An isoleucine near the end of a helix, flanked by charged side chains and followed by a glycine-rich loop, marks the site studied here on 30S ribosomal protein S15 from Acidobacteriota. The binder is a nanobody, numbered sequentially along its chain. All structures and binding outcomes are computed, and none rests on a measurement.

Target sequence: MAIKRDSLSRKLQSKADKMTEIEEQIEKLDDDVRRLKIEFDIYFNGGTKAPPHQSRASLEARIKRLNGNRDLSYARRYRLNSLISKYTAYRELWRRRLKAQGDDFI

Starting nanobody: QVQLQESGGGLVEAGGSLRLSCLGSGLISSFYYMGWFRQAPGKEREFVASIIGPDGRINYADSVKGRFTISRDNAKNTVYLQMSSLKPEDTAVYYCAGVYDDSEWVWGQGTQVTVSS

Backbone model:
């Protein structure tokens, strides 16, 4: 009984650690969306030579990985979907502004 | 809100060097972006150099690349612009700027750099 309880406790702890890690990744994603918006705002105000497409591509890759996770709780899925919706709106705004300048989007 | 103050401007001969300093009244590490801009008489303000993001990515305008170096010293709460091989076309008022995590811009008062031929 003690050995079996210890093994189950380790499995539950490992699953809880993975869920905490996923939640931290979603919150980090929220911060990085905000930071990417700041970088585009800086570019459009002439503060950098080029749009932050490398940061954008990296962020989109992380969104894709998190969005493909089938083990998200309902609350985490809802949170992630809200983030993706916000990001998609910003991305479309940036795409339109870049296109108006004569720049190709990626 | 952090205030920025430039110093180190002055008169210098072409080919010379000058180092500009931008001192913050509070922690400059709170800025997501720090940059140098310049404005010559009758011209629009133009980008010179920047440090952006937590990884400290550095960018330069093509006209100064290889001659100017931006750096940040958080212990001294200062951003520097080391200018070398100066040309008369570098004559301008130089401004330091910072941008917070909420896209709020903070500008210094500017320091005059004059390069004589």
């Amino acid at each position: 009984m003690a050995i079996k309880r210890d093994s189950l406790s380790r499995k539950l702890q490992s699953k809880a650690d993975k869920m905490t890690e996923i939640e931290e990744q979603i919150e980090k994603l929220d911060d990085d969306v905000r930071r990417l918006k700041i970088e585009f705002d800086i570019y459009f105000n002439g503060g950098t030579k080029a749009p932050p497409h490398q940061s954008r591509a990296s962020l989109e890759a992380r969104i894709k990985r998190l969005n493909g996770n089938r083990d998200l709780s309902y609350a985490r899925r809802y949170r992630l979907n809200s983030l993706i919706s916000k990001y998609t709106a910003y991305r479309e705004l940036w795409r339109r502004r870049l296109k108006a300048q004569g720049d190709d989007f990626i | 809100q952090v205030q920025l103050q430039e110093s180190g401007g002055g008169l210098v001969e072409a080919g010379g060097s000058l180092r500009l300093s931008c001192l913050g009244s509070g922690l400059i590490s709170s800025f997501y972006y720090m940059g140098w801009f310049r404005q010559a008489p009758g011209k629009e303000r133009e980008f010179v150099a920047s440090i952006i993001g937590p990884d400290g990515r550095i960018n330069y305008a093509d006209s100064v690349k290889g001659r100017f170096t931006i750096s940040r010293d958080n212990a001294k709460n200062t951003v520097y612009l080391q200018m070398s091989s100066l040309k008369p076309e570098d004559t301008a008022v130089y401004y330091c700027a910072g941008v917070y995590d909420d896209s709020e811009w903070v500008w210094g008062q500017g320091t005059q750099v004059t390069v004589s031929s």

The target's helix presents Arg34, Arg35, Ile38, Glu39, Asp41, Ile42 and Asn45, and its loop runs from Gly46 to Lys49. Mutations are always in the nanobody. Each variant is built on and compared with the working design, the best one so far.

The first variant pairs Y32S in CDR1 with I52K in CDR2, and predicted binding is greatly reduced. Tyr32 originally lies against the target's Arg35 and Glu39 and hydrogen-bonds to the latter, while Ile52 also packs against Glu39. Serine is probably too short to replace the ring, and lysine offers charge in place of a compact hydrophobic surface. The variant has no reliable placement, and either mutation could be responsible.

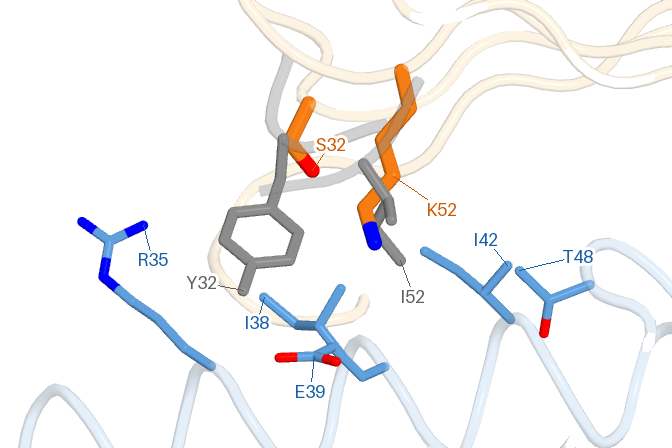
Y32S and I52K near the target's Arg35 and Glu39, with old side chains in gray, new ones in orange and target residues in blue. These views use one predicted model apiece and draw its polar contacts as dashes; some don't hold up in repeat predictions, and the text doesn't count them.

With Y100D and S103G in CDR3, computed binding goes up. Position 100 only grazes the target's Ile38 as either residue, and Gly103 trades the serine's hydrogen bond to Asp41 for a light touch on Ile38. These contacts do not explain the gain. Both mutations enter the working design.

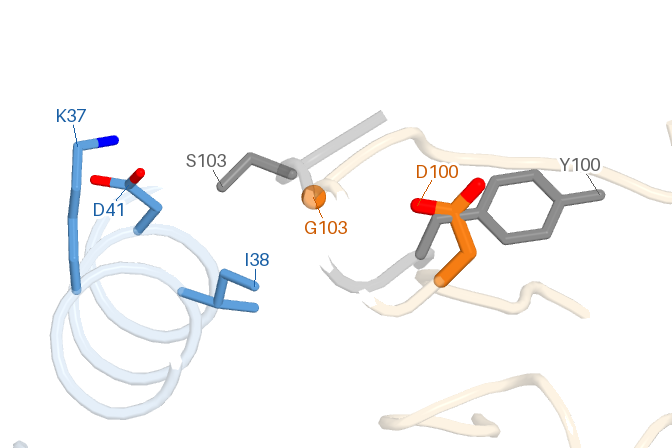
Y100D and S103G beside the target's Lys37, Ile38 and Asp41.

Combining P54D in CDR2 with W105H in CDR3 is expected to hurt. Pro54 only brushes the target's Arg35, whereas Trp105 rests on Ile42 and Asn45. No dependable pose emerges, plausibly because the smaller, more polar histidine covers Ile42 poorly.

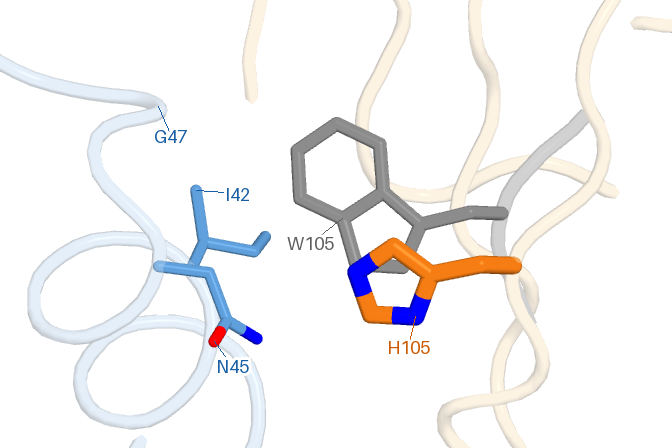
W105H with the target's Ile42, Asn45 and Gly47.

Under Y32I and Y33E, the modelled interface deteriorates sharply. Besides the Tyr32 contacts, the pair removes Tyr33, which packs against the target's Ile42 and Gly47 and hydrogen-bonds to the Gly47 backbone. The variant cannot be placed with confidence. Isoleucine has no hydroxyl to offer Glu39, and glutamate seems ill suited to a nonpolar patch.

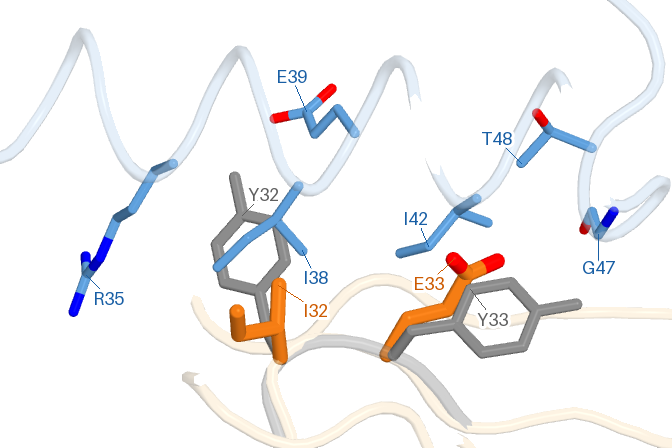
Y32I and Y33E, overlaid on the earlier pose, with the target's Arg35, Glu39, Ile42 and Gly47.

D101L in CDR3 leaves predicted binding essentially unchanged. In the working design, Asp101 forms salt bridges with the target's Arg34 and Arg35, and its backbone hydrogen-bonds to Arg34. Leucine keeps only the backbone bond, suggesting that the salt bridges add little net benefit. Asp101 stays.

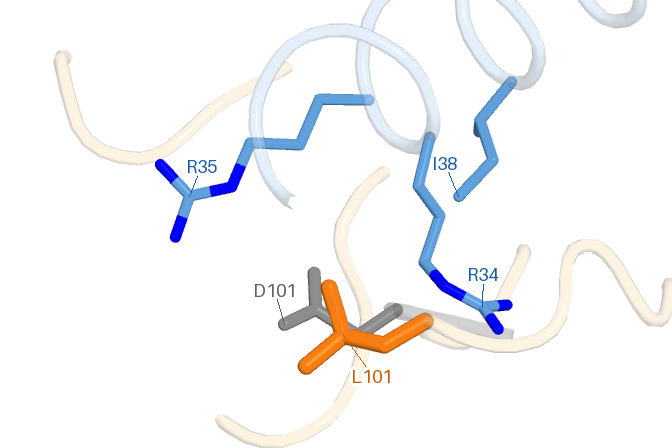
D101L next to the target's Arg34, Arg35 and Ile38.

When V99R and D102L are introduced in CDR3, computed binding goes down. Arg99 pairs with the target's Asp41 but gives up the valine's packing on Ile42. Leu102 loses the aspartate's faint contact with Ile38, and the backbone bond from Asp101 to Arg34 also disappears. The new salt bridge apparently fails to offset these losses.

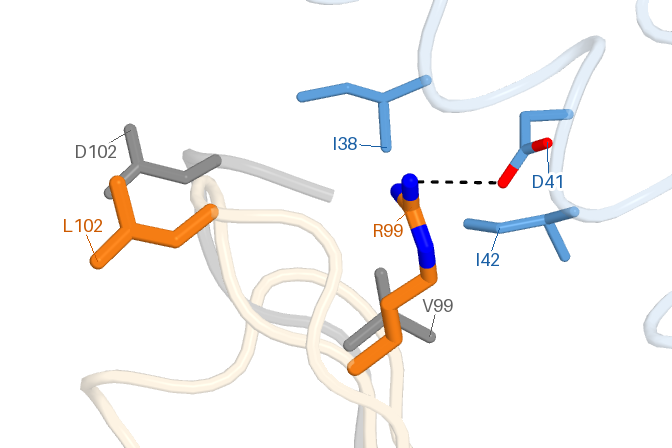
V99R and D102L with the target's Ile38, Asp41 and Ile42.

D102N together with G103R reduces predicted binding. Both original residues barely reach the target's Ile38. Asn102 makes no lasting contact, while Arg103 packs against Ile38 and forms a salt bridge with Asp41, but also approaches Lys37. Repulsion from that lysine may contribute, as may losing the charge at position 102.

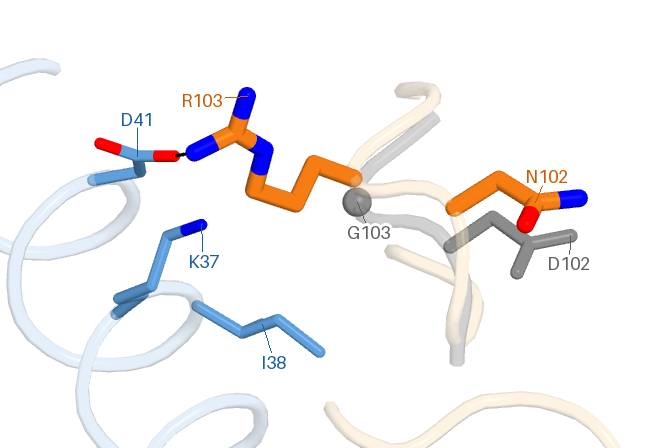
D102N and G103R near the target's Lys37, Ile38 and Asp41.

The next variant carries G103S and W105F, and the modelled interface deteriorates severely. No reliable pose remains. Serine merely restores the starting residue, which was compatible with a pose, so suspicion falls mainly on Phe105. Its smaller ring may not span the target's Ile42 and Asn45 as tryptophan does.

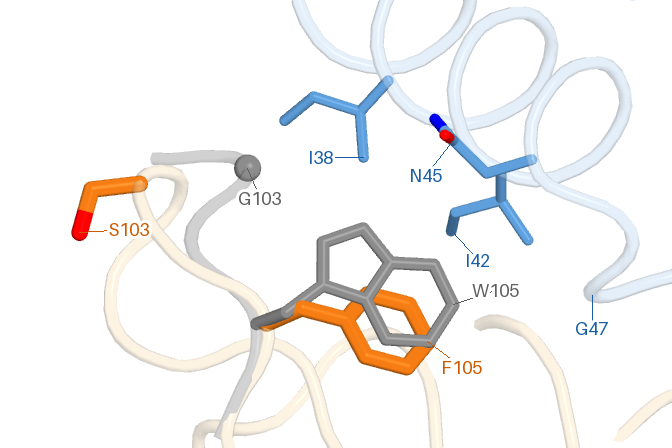
G103S and W105F, overlaid on the earlier pose, with the target's Ile38, Ile42 and Asn45.

D101F makes no appreciable difference to computed binding. Like leucine, phenylalanine gives up the salt bridges to the target's Arg34 and Arg35 but preserves the backbone bond to Arg34, which needs no particular side chain. The working design is retained.

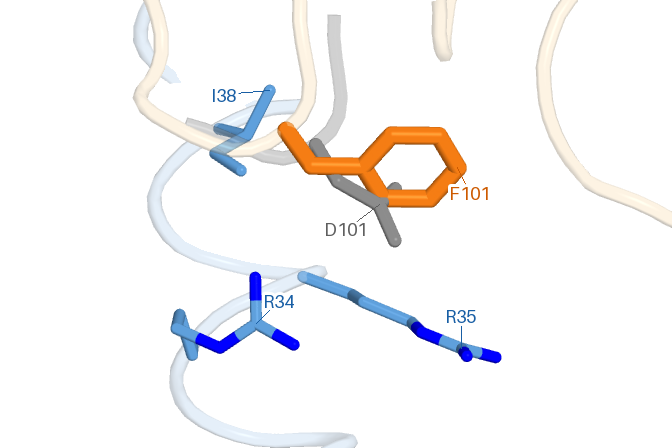
D101F beside the target's Arg34, Arg35 and Ile38.

S50Y in CDR2 is expected to help. Ser50 scarcely touches the target's Gly47 and Thr48, whereas Tyr50 packs against both and hydrogen-bonds to the Lys49 backbone. The nanobody's Tyr33 also gains packing on Thr48. Glycine leaves a loop's backbone accessible, which likely suits a flat ring with a polar tip. This single mutation is carried forward.

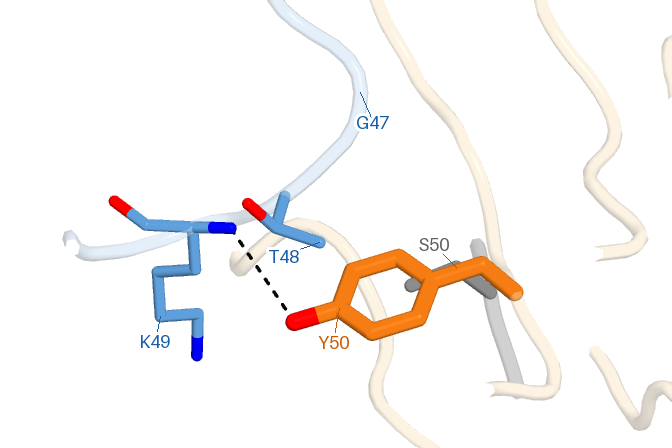
S50Y with the target's Gly47, Thr48 and Lys49.

With I52Y and R57Y in CDR2, computed binding goes down steeply. Tyr52 keeps the packing on the target's Glu39, adds a hydrogen bond to it and reaches Ile42, but Tyr57 loses the arginine's salt bridge to Glu39. Tyr33 also slips off Thr48, and Tyr50 loses its bond to Lys49. The missing charge, or a bulky ring disturbing its neighbors, could account for the decline.

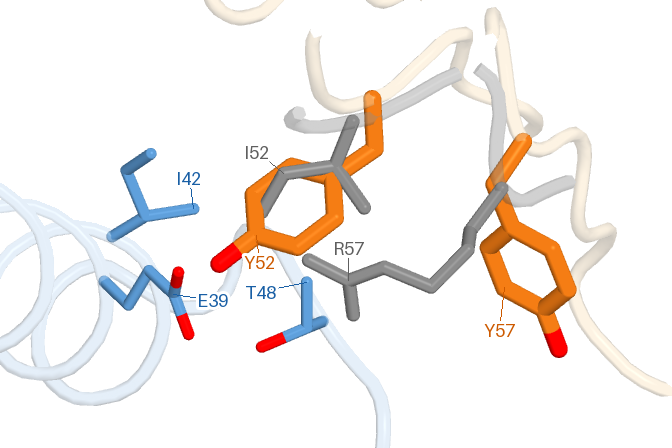
I52Y and R57Y near the target's Glu39, Ile42 and Thr48.

Predicted binding is strongly reduced by I52S with D101Y. Ser52 no longer reaches the target's Glu39, and Tyr101 keeps the backbone bond to Arg34 without the salt bridges. The pose shifts: the nanobody's Tyr32 gains Ile38, but Tyr33, Phe47 and Tyr50 lose packing on the target's Thr48, Lys49 and Gly47, respectively. Since position 101 tolerates other large uncharged residues, I52S is the likelier cause.

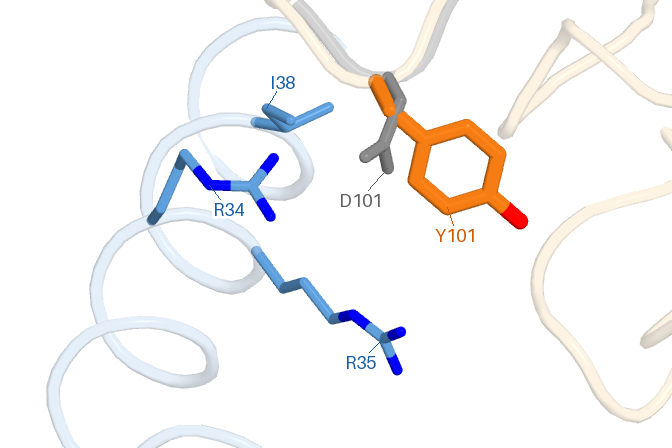
D101Y with the target's Arg34, Arg35 and Ile38.

P54D alone leaves the modelled interface about as good as before. Aspartate turns the proline's marginal contact with the target's Arg35 into a salt bridge, whose benefit may be offset by the cost of shedding water. The result points to W105H as the liability in the earlier pair, although the background now differs. Pro54 stays.

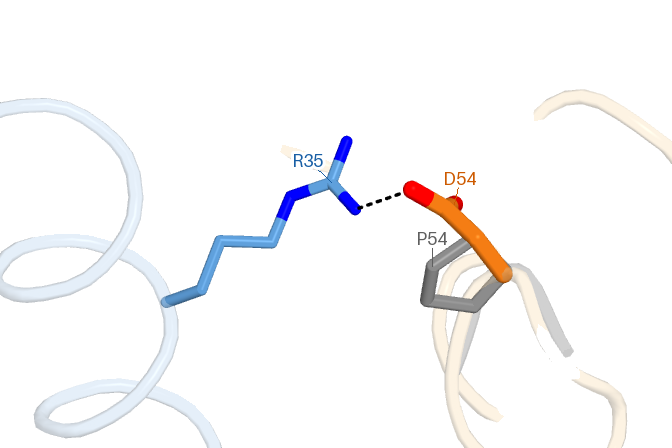
P54D beside the target's Arg35.

Y32Q with V99I is expected to hurt considerably. The original residues contact the target's Arg35 and Glu39 (Tyr32) and Ile42 (Val99), and the variant has no trustworthy pose. Glutamine can form hydrogen bonds but lacks an aromatic face, and isoleucine may crowd the valine's space. Their effects cannot be separated.

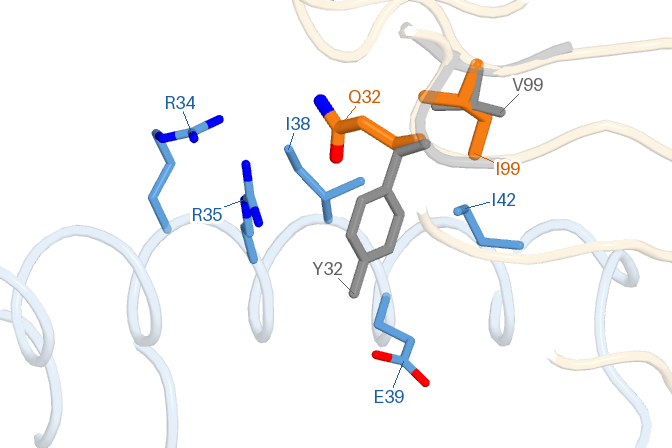
Y32Q and V99I, overlaid on the earlier pose, with the target's Arg35, Glu39 and Ile42.

For P54K with W105N, computed binding drops far below that of the working design. Again the nanobody cannot be confidently placed. Asparagine probably cannot replace the tryptophan's broad contact with the target's Ile42 and Asn45, and lysine may bring an unfavorable charge toward Arg35.

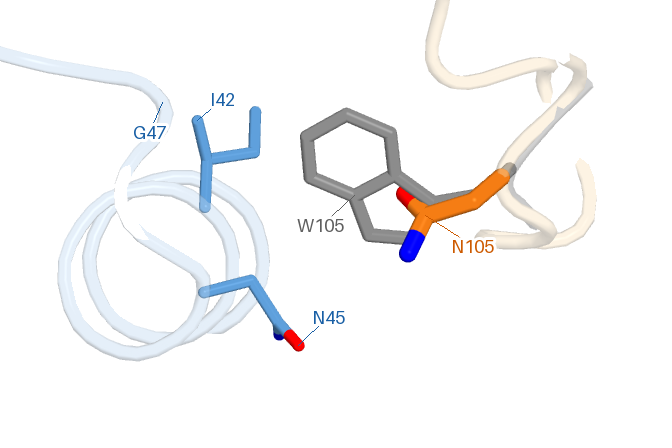
W105N with the target's Ile42, Asn45 and Gly47.

With F31L in CDR1 and D101E, the modelled interface improves. Position 31 has no steady target contact before or after, and Glu101 keeps the aspartate's backbone bond to the target's Arg34 and salt bridges to Arg34 and Arg35. The contacts thus leave the gain unexplained, and neither mutation can be credited alone. Both are kept.

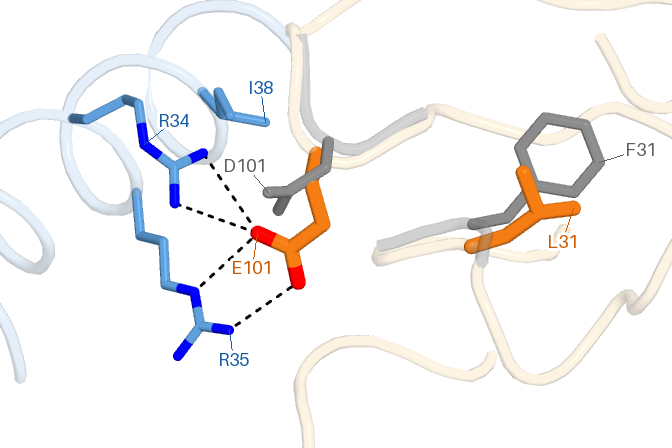
F31L and D101E, shown with the target's Arg34, Arg35 and Ile38.

This last variant is the best overall, differing from the start by F31L, S50Y, Y100D, D101E and S103G. Its predicted binding is greatly improved over the starting design, with moderate confidence in the modelled interface.

Final nanobody: QVQLQESGGGLVEAGGSLRLSCLGSGLISSLYYMGWFRQAPGKEREFVAYIIGPDGRINYADSVKGRFTISRDNAKNTVYLQMSSLKPEDTAVYYCAGVDEDGEWVWGQGTQVTVSS

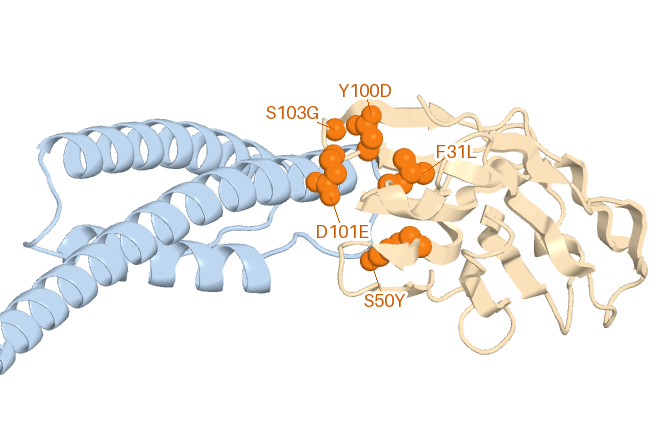
The final complex, with the target in pale blue, the nanobody in pale orange and side chains that differ from the start as orange spheres.

The predictions favor a binder that covers the target's Ile42 with hydrophobic side chains, here Tyr33, Val99 and Trp105, and lines the Gly47 to Lys49 loop with aromatic rings. Tyr50 is the clearest case, joining Tyr33 and the framework's Phe37 and Phe47 on that loop. Both tyrosines hydrogen-bond to the target's backbone, while the nanobody's Asp62 pairs with the Lys49 side chain. At the target's Glu39, the favored arrangement is a hydrogen bond from Tyr32, compact packing from Ile52 and a positive charge from Arg57. Position 101 supplies a backbone bond to Arg34 and tolerates varied side chains, with glutamate in the best design.

The predictions argue against shrinking Trp105, replacing Tyr32 or changing the size of Ile52, although this evidence comes entirely from paired mutations. They also discourage trading packing for charge: added salt bridges to the target's Arg35 or Asp41 bring no computed gain in the variants tried.